# Minibinder trials against an Asn/Gln amidotransferase domain-containing protein

The target was an Asn/Gln amidotransferase domain-containing protein from Bacteria candidate phyla, possibly a single domain of it.

Target sequence: MYKRQLLKSKDVQGEDFLITPENFAELINLIEQGKISSAAAKEVLREMFSKGADPSHIIEEKGLTQVSNAKDLDKIVEKVISDNKDAVEDIRKGKTTVIKFLVGKVMAESKGQANPQVAEKLLSEKLSN

Starting binder: ESEARRRQRERLRRSLRVAREKLRRSEERLKESEDDDEARKFYKEVIDLIKYGIDMMEEFARQ

This is the structural model for those sequences.
Amino acid sequence: MYKRQLLKSKDVQGEDFLITPENFAELINLIEQGKISSAAAKEVLREMFSKGADPSHIIEEKGLTQVSNAKDLDKIVEKVISDNKDAVEDIRKGKTTVIKFLVGKVMAESKGQANPQVAEKLLSEKLSN
Amino acid sequence: ESEARRRQRERLRRSLRVAREKLRRSEERLKESEDDDEARKFYKEVIDLIKYGIDMMEEFARQ
Repeated sequence: MYKRQLLKSKDVQGEDFLITPENFAELINLIEQGKISSAAAKEVLREMFSKGADPSHIIEEKGLTQVSNAKDLDKIVEKVISDNKDAVEDIRKGKTTVIKFLVGKVMAESKGQANPQVAEKLLSEKLSN
Repeated sequence: ESEARRRQRERLRRSLRVAREKLRRSEERLKESEDDDEARKFYKEVIDLIKYGIDMMEEFARQ
């Protein structure tokens, strides 16, 4: 179980608790906004526990920003559209809930690196013609 | 008892509350992604991270 090994008493036996509620919330919001991957966020969290630095500072210092470049996602989004013609037809008929299915396919094609909100925006733009 | 220790304890309690709220929200999003394997994988990873942070905070709380 990786979590318990990472919580090994050396990391948690620090003399001070250095994380603030604001910094923890910021870290989670950054993940949810797609600015950092979940794997990189574990590293950031460990740094926050040991050093108490802000998540934005750690992310910048270590170059951990997730690439949410819409141009890099365009090719993936186009591939997902091409590979899922039935879902695309359903969306054009007004089944807008199906777009979340395509967002999931974009996440799969991007190996989790895509921002879901950016992917949804790109899908909506491309499917509106 | 120092004011620093009291502030540290307060900060820990507030951080746990925030983490638990984020956990609940992420679990809701996991439920909403029922037919989407990669979104489910993503939210499971987010949930795992939050639980990792909660486990570390709870370790401090036992002191």

All structures and outcomes here were predicted computationally, and none was tested by experiment.

## The target's Phe17 loop and neighboring helices

Trial 1, Leu12→Trp + Arg29→Thr, was expected to hurt badly. In the binder's first helix, Leu12 had rested against target Phe17, while Arg29 had no consistent partner. The variant could not be placed reliably on the target. Tryptophan may have crowded Phe17, though the edits were not separated.

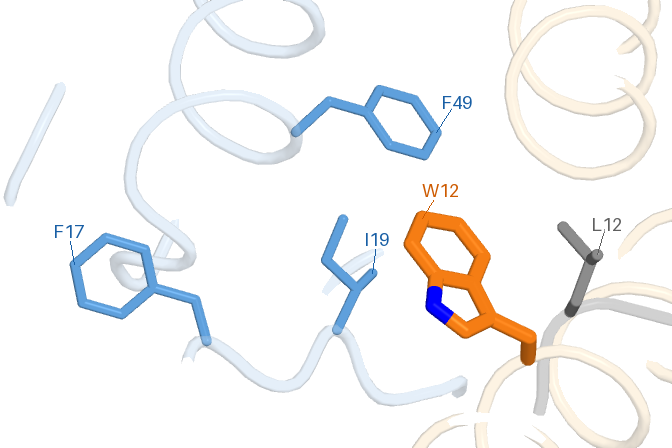
Leu12→Trp near target Phe17, Ile19 and Phe49, with the old side chain gray, the new one orange and target residues blue. Dashes in these pictures mark polar contacts in a single prediction; the text counts only contacts that most of the models share.

Trial 2 paired Leu49→Ser + Phe60→His in the second helix and was expected to hurt. Leu49 had nestled among target Ile31, Ala41 and Lys42, whereas serine only hydrogen-bonded to target Ser38. Histidine kept Phe60's contact with target Phe17 and reached Phe49, but left Val12 and Asp16. Both edits gave up nonpolar surface, a plausible cost.

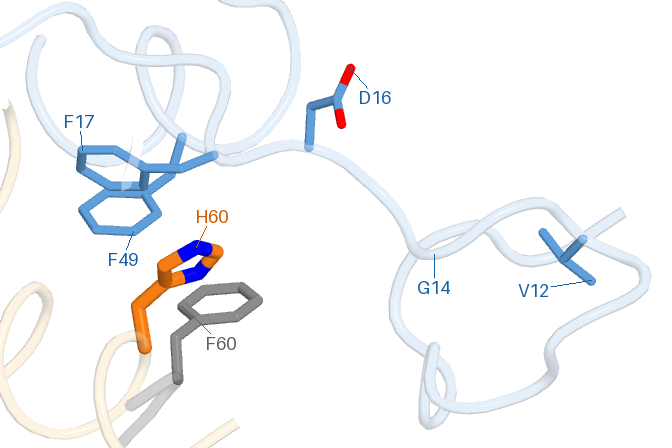
Phe60→His beside target Val12, Asp16, Phe17 and Phe49.

In trial 3, Met56→Trp alone was expected to hurt severely. Methionine had lain against target Leu7 and Phe49; with tryptophan, no dependable binding arrangement emerged. A rigid ring may have been harder to accommodate than a flexible chain in these surroundings.

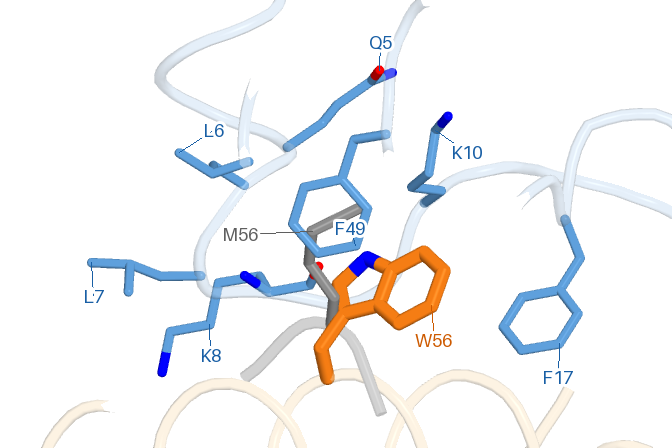
Met56→Trp near target Leu7, Phe17 and Phe49.

Ala19→Ile + Phe60→Ile + Gln63→Val, trial 4, was also expected to hurt greatly. Ala19 had touched target Phe24, Phe60 had covered the Phe17 loop, and the terminal Gln63 had grazed target Gln13. The variant's placement was uncertain, leaving crowding at 19 and loss of the ring at 60 as possible causes.

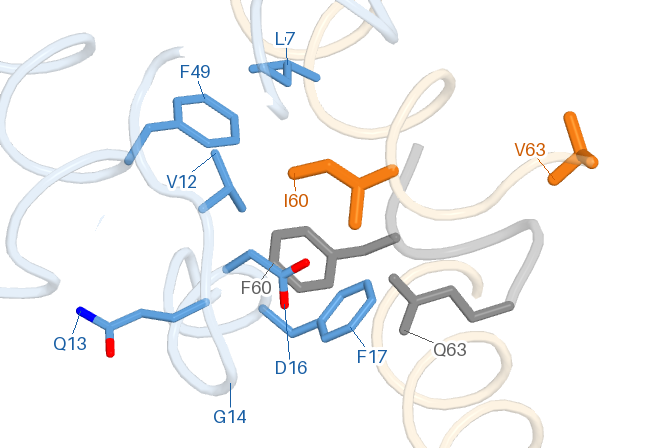
Phe60→Ile and Gln63→Val by target Val12, Gln13, Asp16 and Phe17.

Trial 5 made only Phe60→Trp, which was expected to help. Tryptophan gave up target Val12 but stayed against Asp16 and Phe17, and added a hydrogen bond to the backbone of target Glu15. Its ring NH, which phenylalanine lacks, probably suited a loop offering both nonpolar surface and exposed backbone. This design became the baseline.

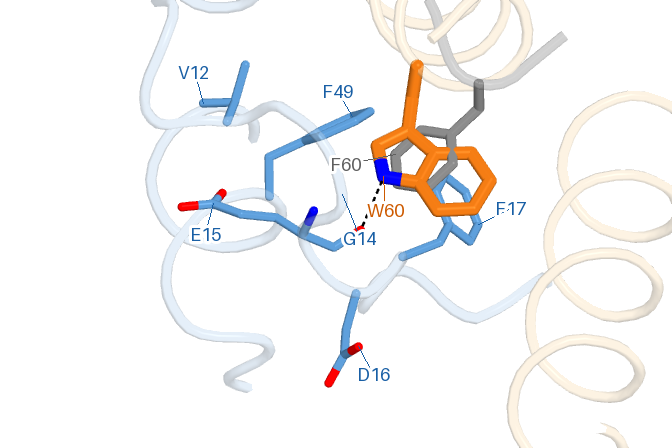
Phe60→Trp alongside target Glu15, Asp16 and Phe17.

## The target surface around Phe24, Ile31 and Phe49

Trial 6, Ser15→Arg + Ala19→Leu + Leu49→Tyr, was expected to hurt sharply. Ser15 had hydrogen-bonded to the backbone of target Ile19, Ala19 had met target Phe24, and Leu49 had sat among target Ile28, Ile31, Ala41 and Lys42. No trustworthy complex resulted. Each edit enlarged a side chain already touching the target, so any could have pushed the surfaces apart.

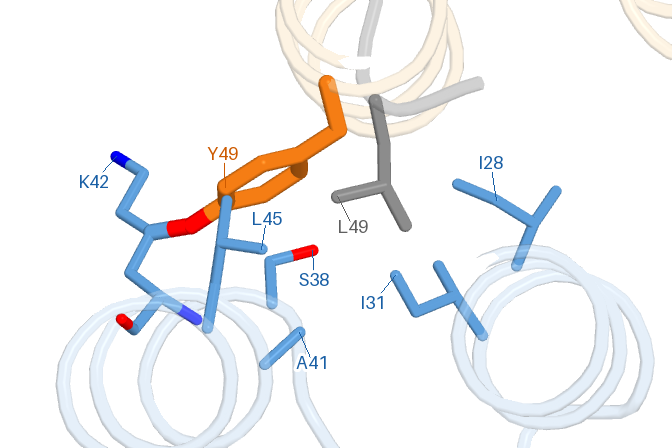
Leu49→Tyr among target Ile28, Ile31, Ala41 and Lys42.

Met56→Tyr, in trial 7, was expected to hurt a great deal. Methionine had spanned target Leu7, Leu45, Arg46 and Phe49. Tyrosine retained only Phe49, instead touching Asp11 and Val12 and hydrogen-bonding to the Asp11 backbone. The binder shifted, and its Gln8 lost a hydrogen bond to the target Phe17 backbone. The new bond apparently did not repay the disruption.

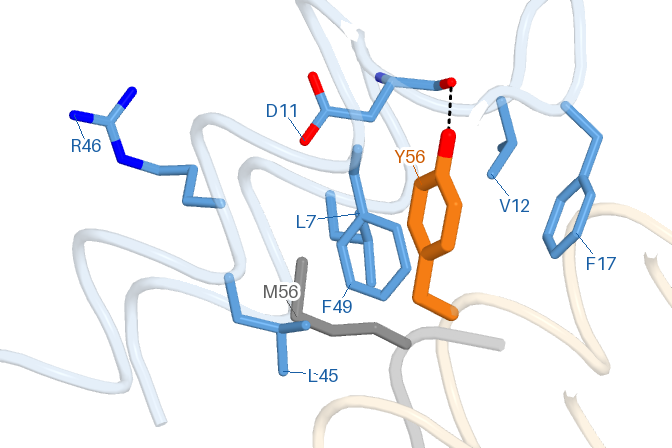
Met56→Tyr near target Asp11, Val12, Leu45 and Phe49.

For trial 8, Arg14→His + Val18→Leu, the expectation was that it would hurt considerably. Both original residues had leaned on target Pro21, with Arg14 also forming a salt bridge to target Glu22 and Val18 touching target Ala25. The variant had no well-defined position. Shorter, mostly neutral histidine would be a poor salt-bridge partner, but leucine's extra bulk could also have mattered.

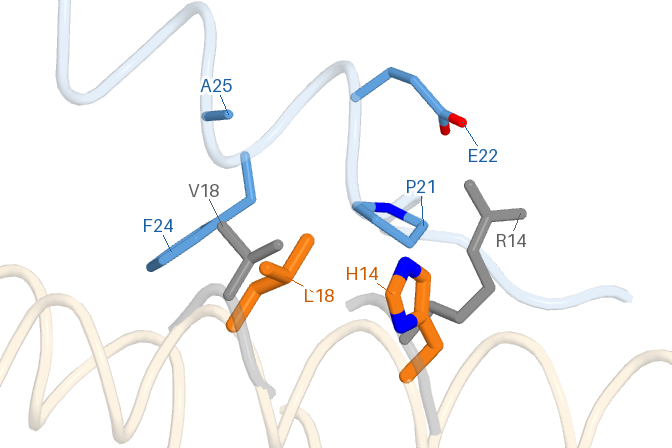
Val18→Leu and Arg14→His facing target Pro21, Glu22 and Ala25.

Trial 9 introduced Ala19→Pro + Glu38→Tyr and was expected to hurt heavily. Ala19 had sat against target Phe24, while Glu38 had only brushed target Gln117 and Glu120. The complex became uncertain, perhaps because proline, which lacks a backbone NH, disturbed the first helix.

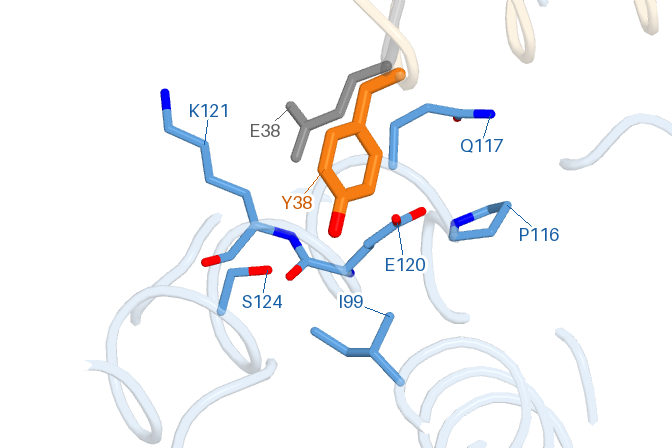
Glu38→Tyr near target Gln117 and Glu120, with the variant overlaid on the earlier design's pose.

## The interface rim and the groove beside target Phe17

Trial 10, Arg5→Ala + Glu38→Lys, was expected to make little difference. Position 5 had no lasting target contact before or after, and lysine lost Glu38's faint ones. Tolerance of a charge reversal suggested that this edge contributed little. The baseline stayed.

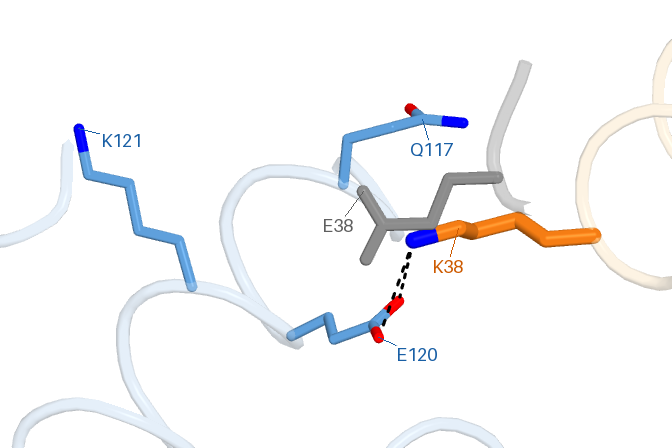
Glu38→Lys near target Gln117, Glu120 and Lys121.

Gln8→Ser + Met57→Phe was expected to help in trial 11. Serine lost glutamine's hydrogen bond to target Asp16 but kept the one to the Phe17 backbone and lay against both residues. Phenylalanine retained methionine's contacts with target Phe17 and Phe24 and exchanged Phe49 for Ile19, while binder Trp60 picked up target Phe49. The ring may have filled this nonpolar groove better, although the credit belonged to the pair. Both edits were carried forward.

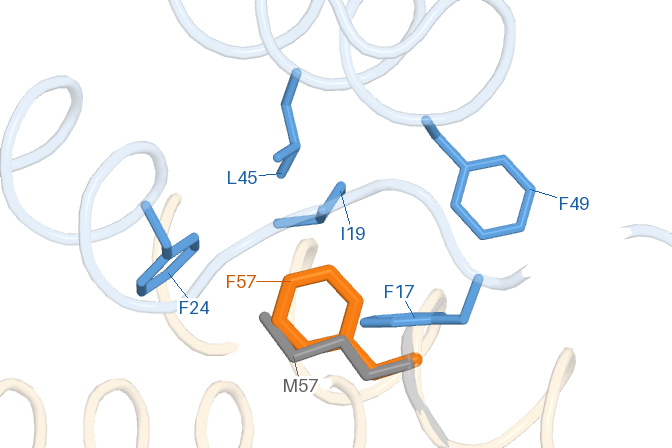
Met57→Phe among target Phe17, Ile19, Phe24 and Phe49.

## The target surface from Phe17 to Glu32

Trial 12 combined Ser15→Thr + Lys22→Arg + Tyr43→Trp and was expected to help. Threonine preserved serine's contact with target Phe17 and hydrogen bond to the Ile19 backbone, and also reached Thr20, Pro21 and Phe24, plausibly through its extra methyl group. Arg22 kept the hydrogen bond to target Asn29, traded Ala25 for Ile28 and formed a salt bridge with target Glu32. Trp43 also lay against Glu32, where tyrosine had had no stable partner. No single edit could be credited, and all three entered the baseline.

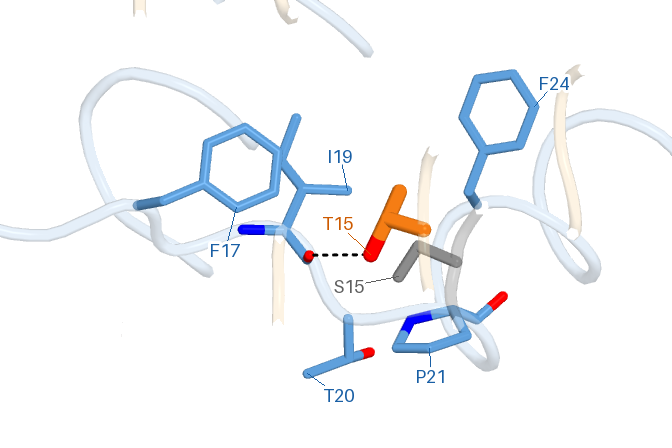
Ser15→Thr beside target Phe17, Ile19, Thr20, Pro21 and Phe24.

In trial 13, Arg14→His + Val18→Pro + Gln63→Arg was expected to hurt drastically. Arg14 and Val18 had both contacted target Pro21, and Gln63 had skimmed target Gln13. The variant could not be positioned with confidence. Proline may have bent the helix, though His14 was also a suspect, having appeared in trial 8.

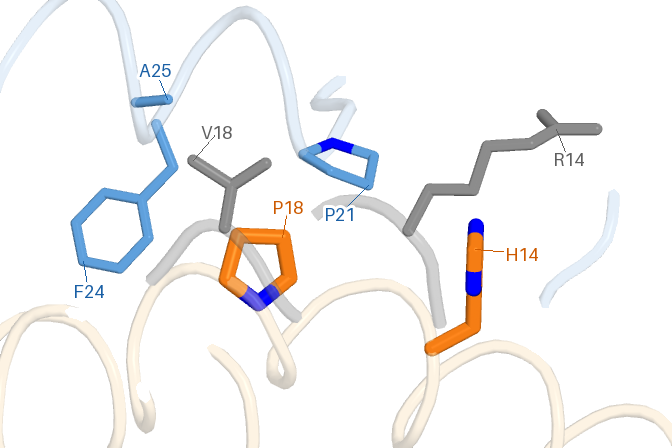
Val18→Pro and Arg14→His near target Pro21, Phe24 and Ala25.

No appreciable change was expected from trial 14, Val18→Ile + Phe42→Met + Gln63→Met. Isoleucine met target Pro21 as valine had, Met42 took over the contact with target Glu32, and Met63 made no persistent contact. The swaps seemed to preserve the existing fit, and none was kept.

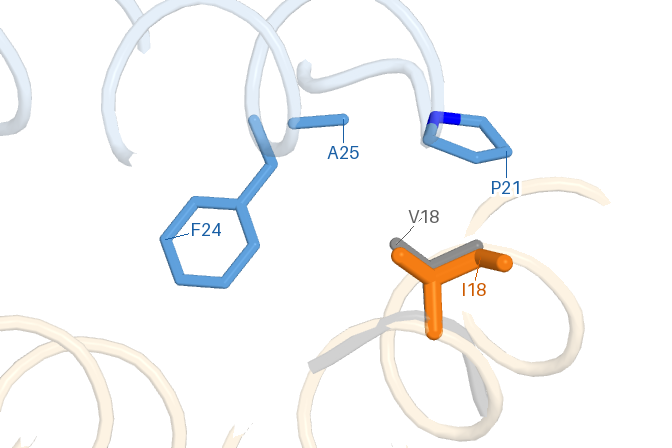
Val18→Ile next to target Pro21, Phe24 and Ala25.

## Both binder helices around target Phe17

Trial 15, Met56→Trp + Phe57→Ile + Gln63→His, was expected to hurt. Unlike in trial 3, the design with Trp56 had a defined position, keeping target Leu45, Arg46 and Phe49 and adding Leu7. Ile57, however, touched only target Phe17, where phenylalanine had also reached Ile19, Phe24 and Leu45. His63 had no regular partner. The smaller residue at 57 may have made room for tryptophan while underfilling the groove.

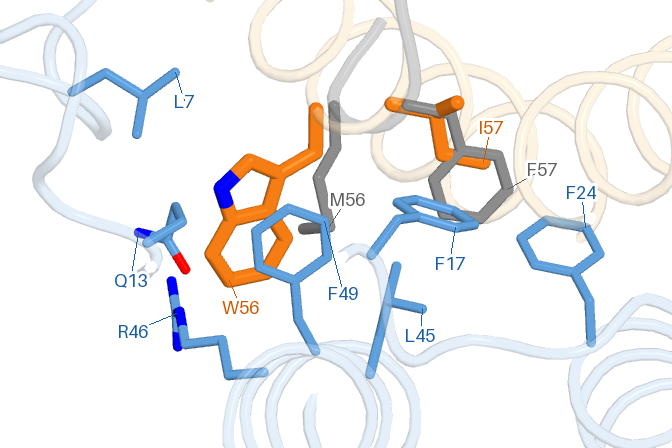
Met56→Trp and Phe57→Ile near target Phe17, Phe24, Leu45 and Phe49.

Arg11→Lys + Gln63→Lys, trial 16, was expected neither to help nor to hurt. Lysine reproduced arginine's hydrogen bond to the target Phe17 backbone and its contacts with Phe17, Ile19 and Thr20, suggesting that either long, basic side chain served. Lys63 lost the marginal contact with target Gln13. The baseline was unchanged.

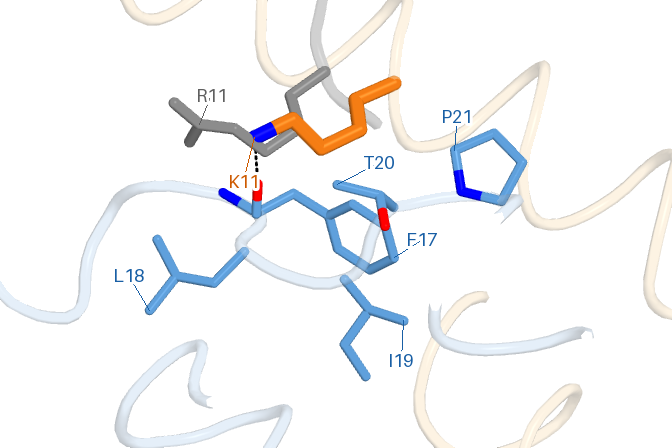
Arg11→Lys along target Phe17, Ile19 and Thr20.

Trial 17 made Leu12→Pro + Arg62→Leu, which was expected to hurt. Proline still touched target Phe17, and position 62 remained without a steady partner. Binder Ser8, a helical turn away, lost its contacts with target Asp16 and Phe17, including the hydrogen bond. Proline probably distorted the start of the helix.

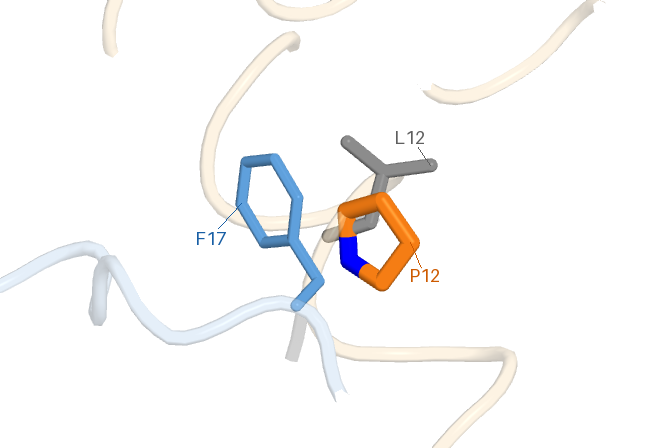
Leu12→Pro against target Phe17.

## What the target wants from a binder

The best design came from trial 12 and carried Gln8→Ser + Ser15→Thr + Lys22→Arg + Tyr43→Trp + Met57→Phe + Phe60→Trp. It ranked far above the starting binder, with a confidently predicted interface.

Final binder: ESEARRRSRERLRRTLRVARERLRRSEERLKESEDDDEARKFWKEVIDLIKYGIDMFEEWARQ

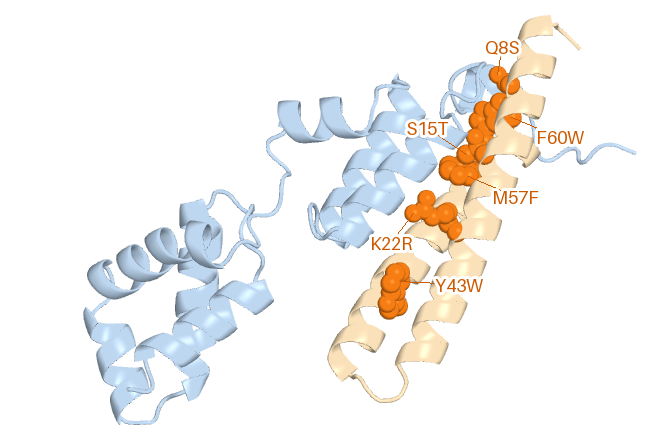
The final complex, with the target pale blue, the binder pale orange and side chains that differ from the start as orange spheres.

The predictions favored surrounding target Phe17 with both binder helices. On the first, they favored hydrogen-bond donors facing the target backbone: serine at 8, arginine or lysine at 11 and threonine at 15. Leu12, Arg14, valine or isoleucine at 18 and a small Ala19 lined the surface around target Phe17, Pro21 and Phe24, while Arg22 reached target Asn29 and Glu32.

On the second helix, they favored Leu49 by target Ile28 and Ile31, flexible Met56 by target Leu45 and Phe49, and aromatic rings at 57 and 60. Trp60 was the only gain shown by an edit on its own. Trp43 accompanied another gain, and the untested Asp48 and Tyr52 engaged target Lys42 and Arg46. Positions 5, 38 and 63 appeared to matter little.

The predictions disfavored aromatic rings at 56. On the less certain evidence of combined edits, they also disfavored proline in the first helix, histidine at 14, bulkier residues at 12 and 19, large ones at 15, serine or tyrosine at 49, and smaller side chains at 57 and 60.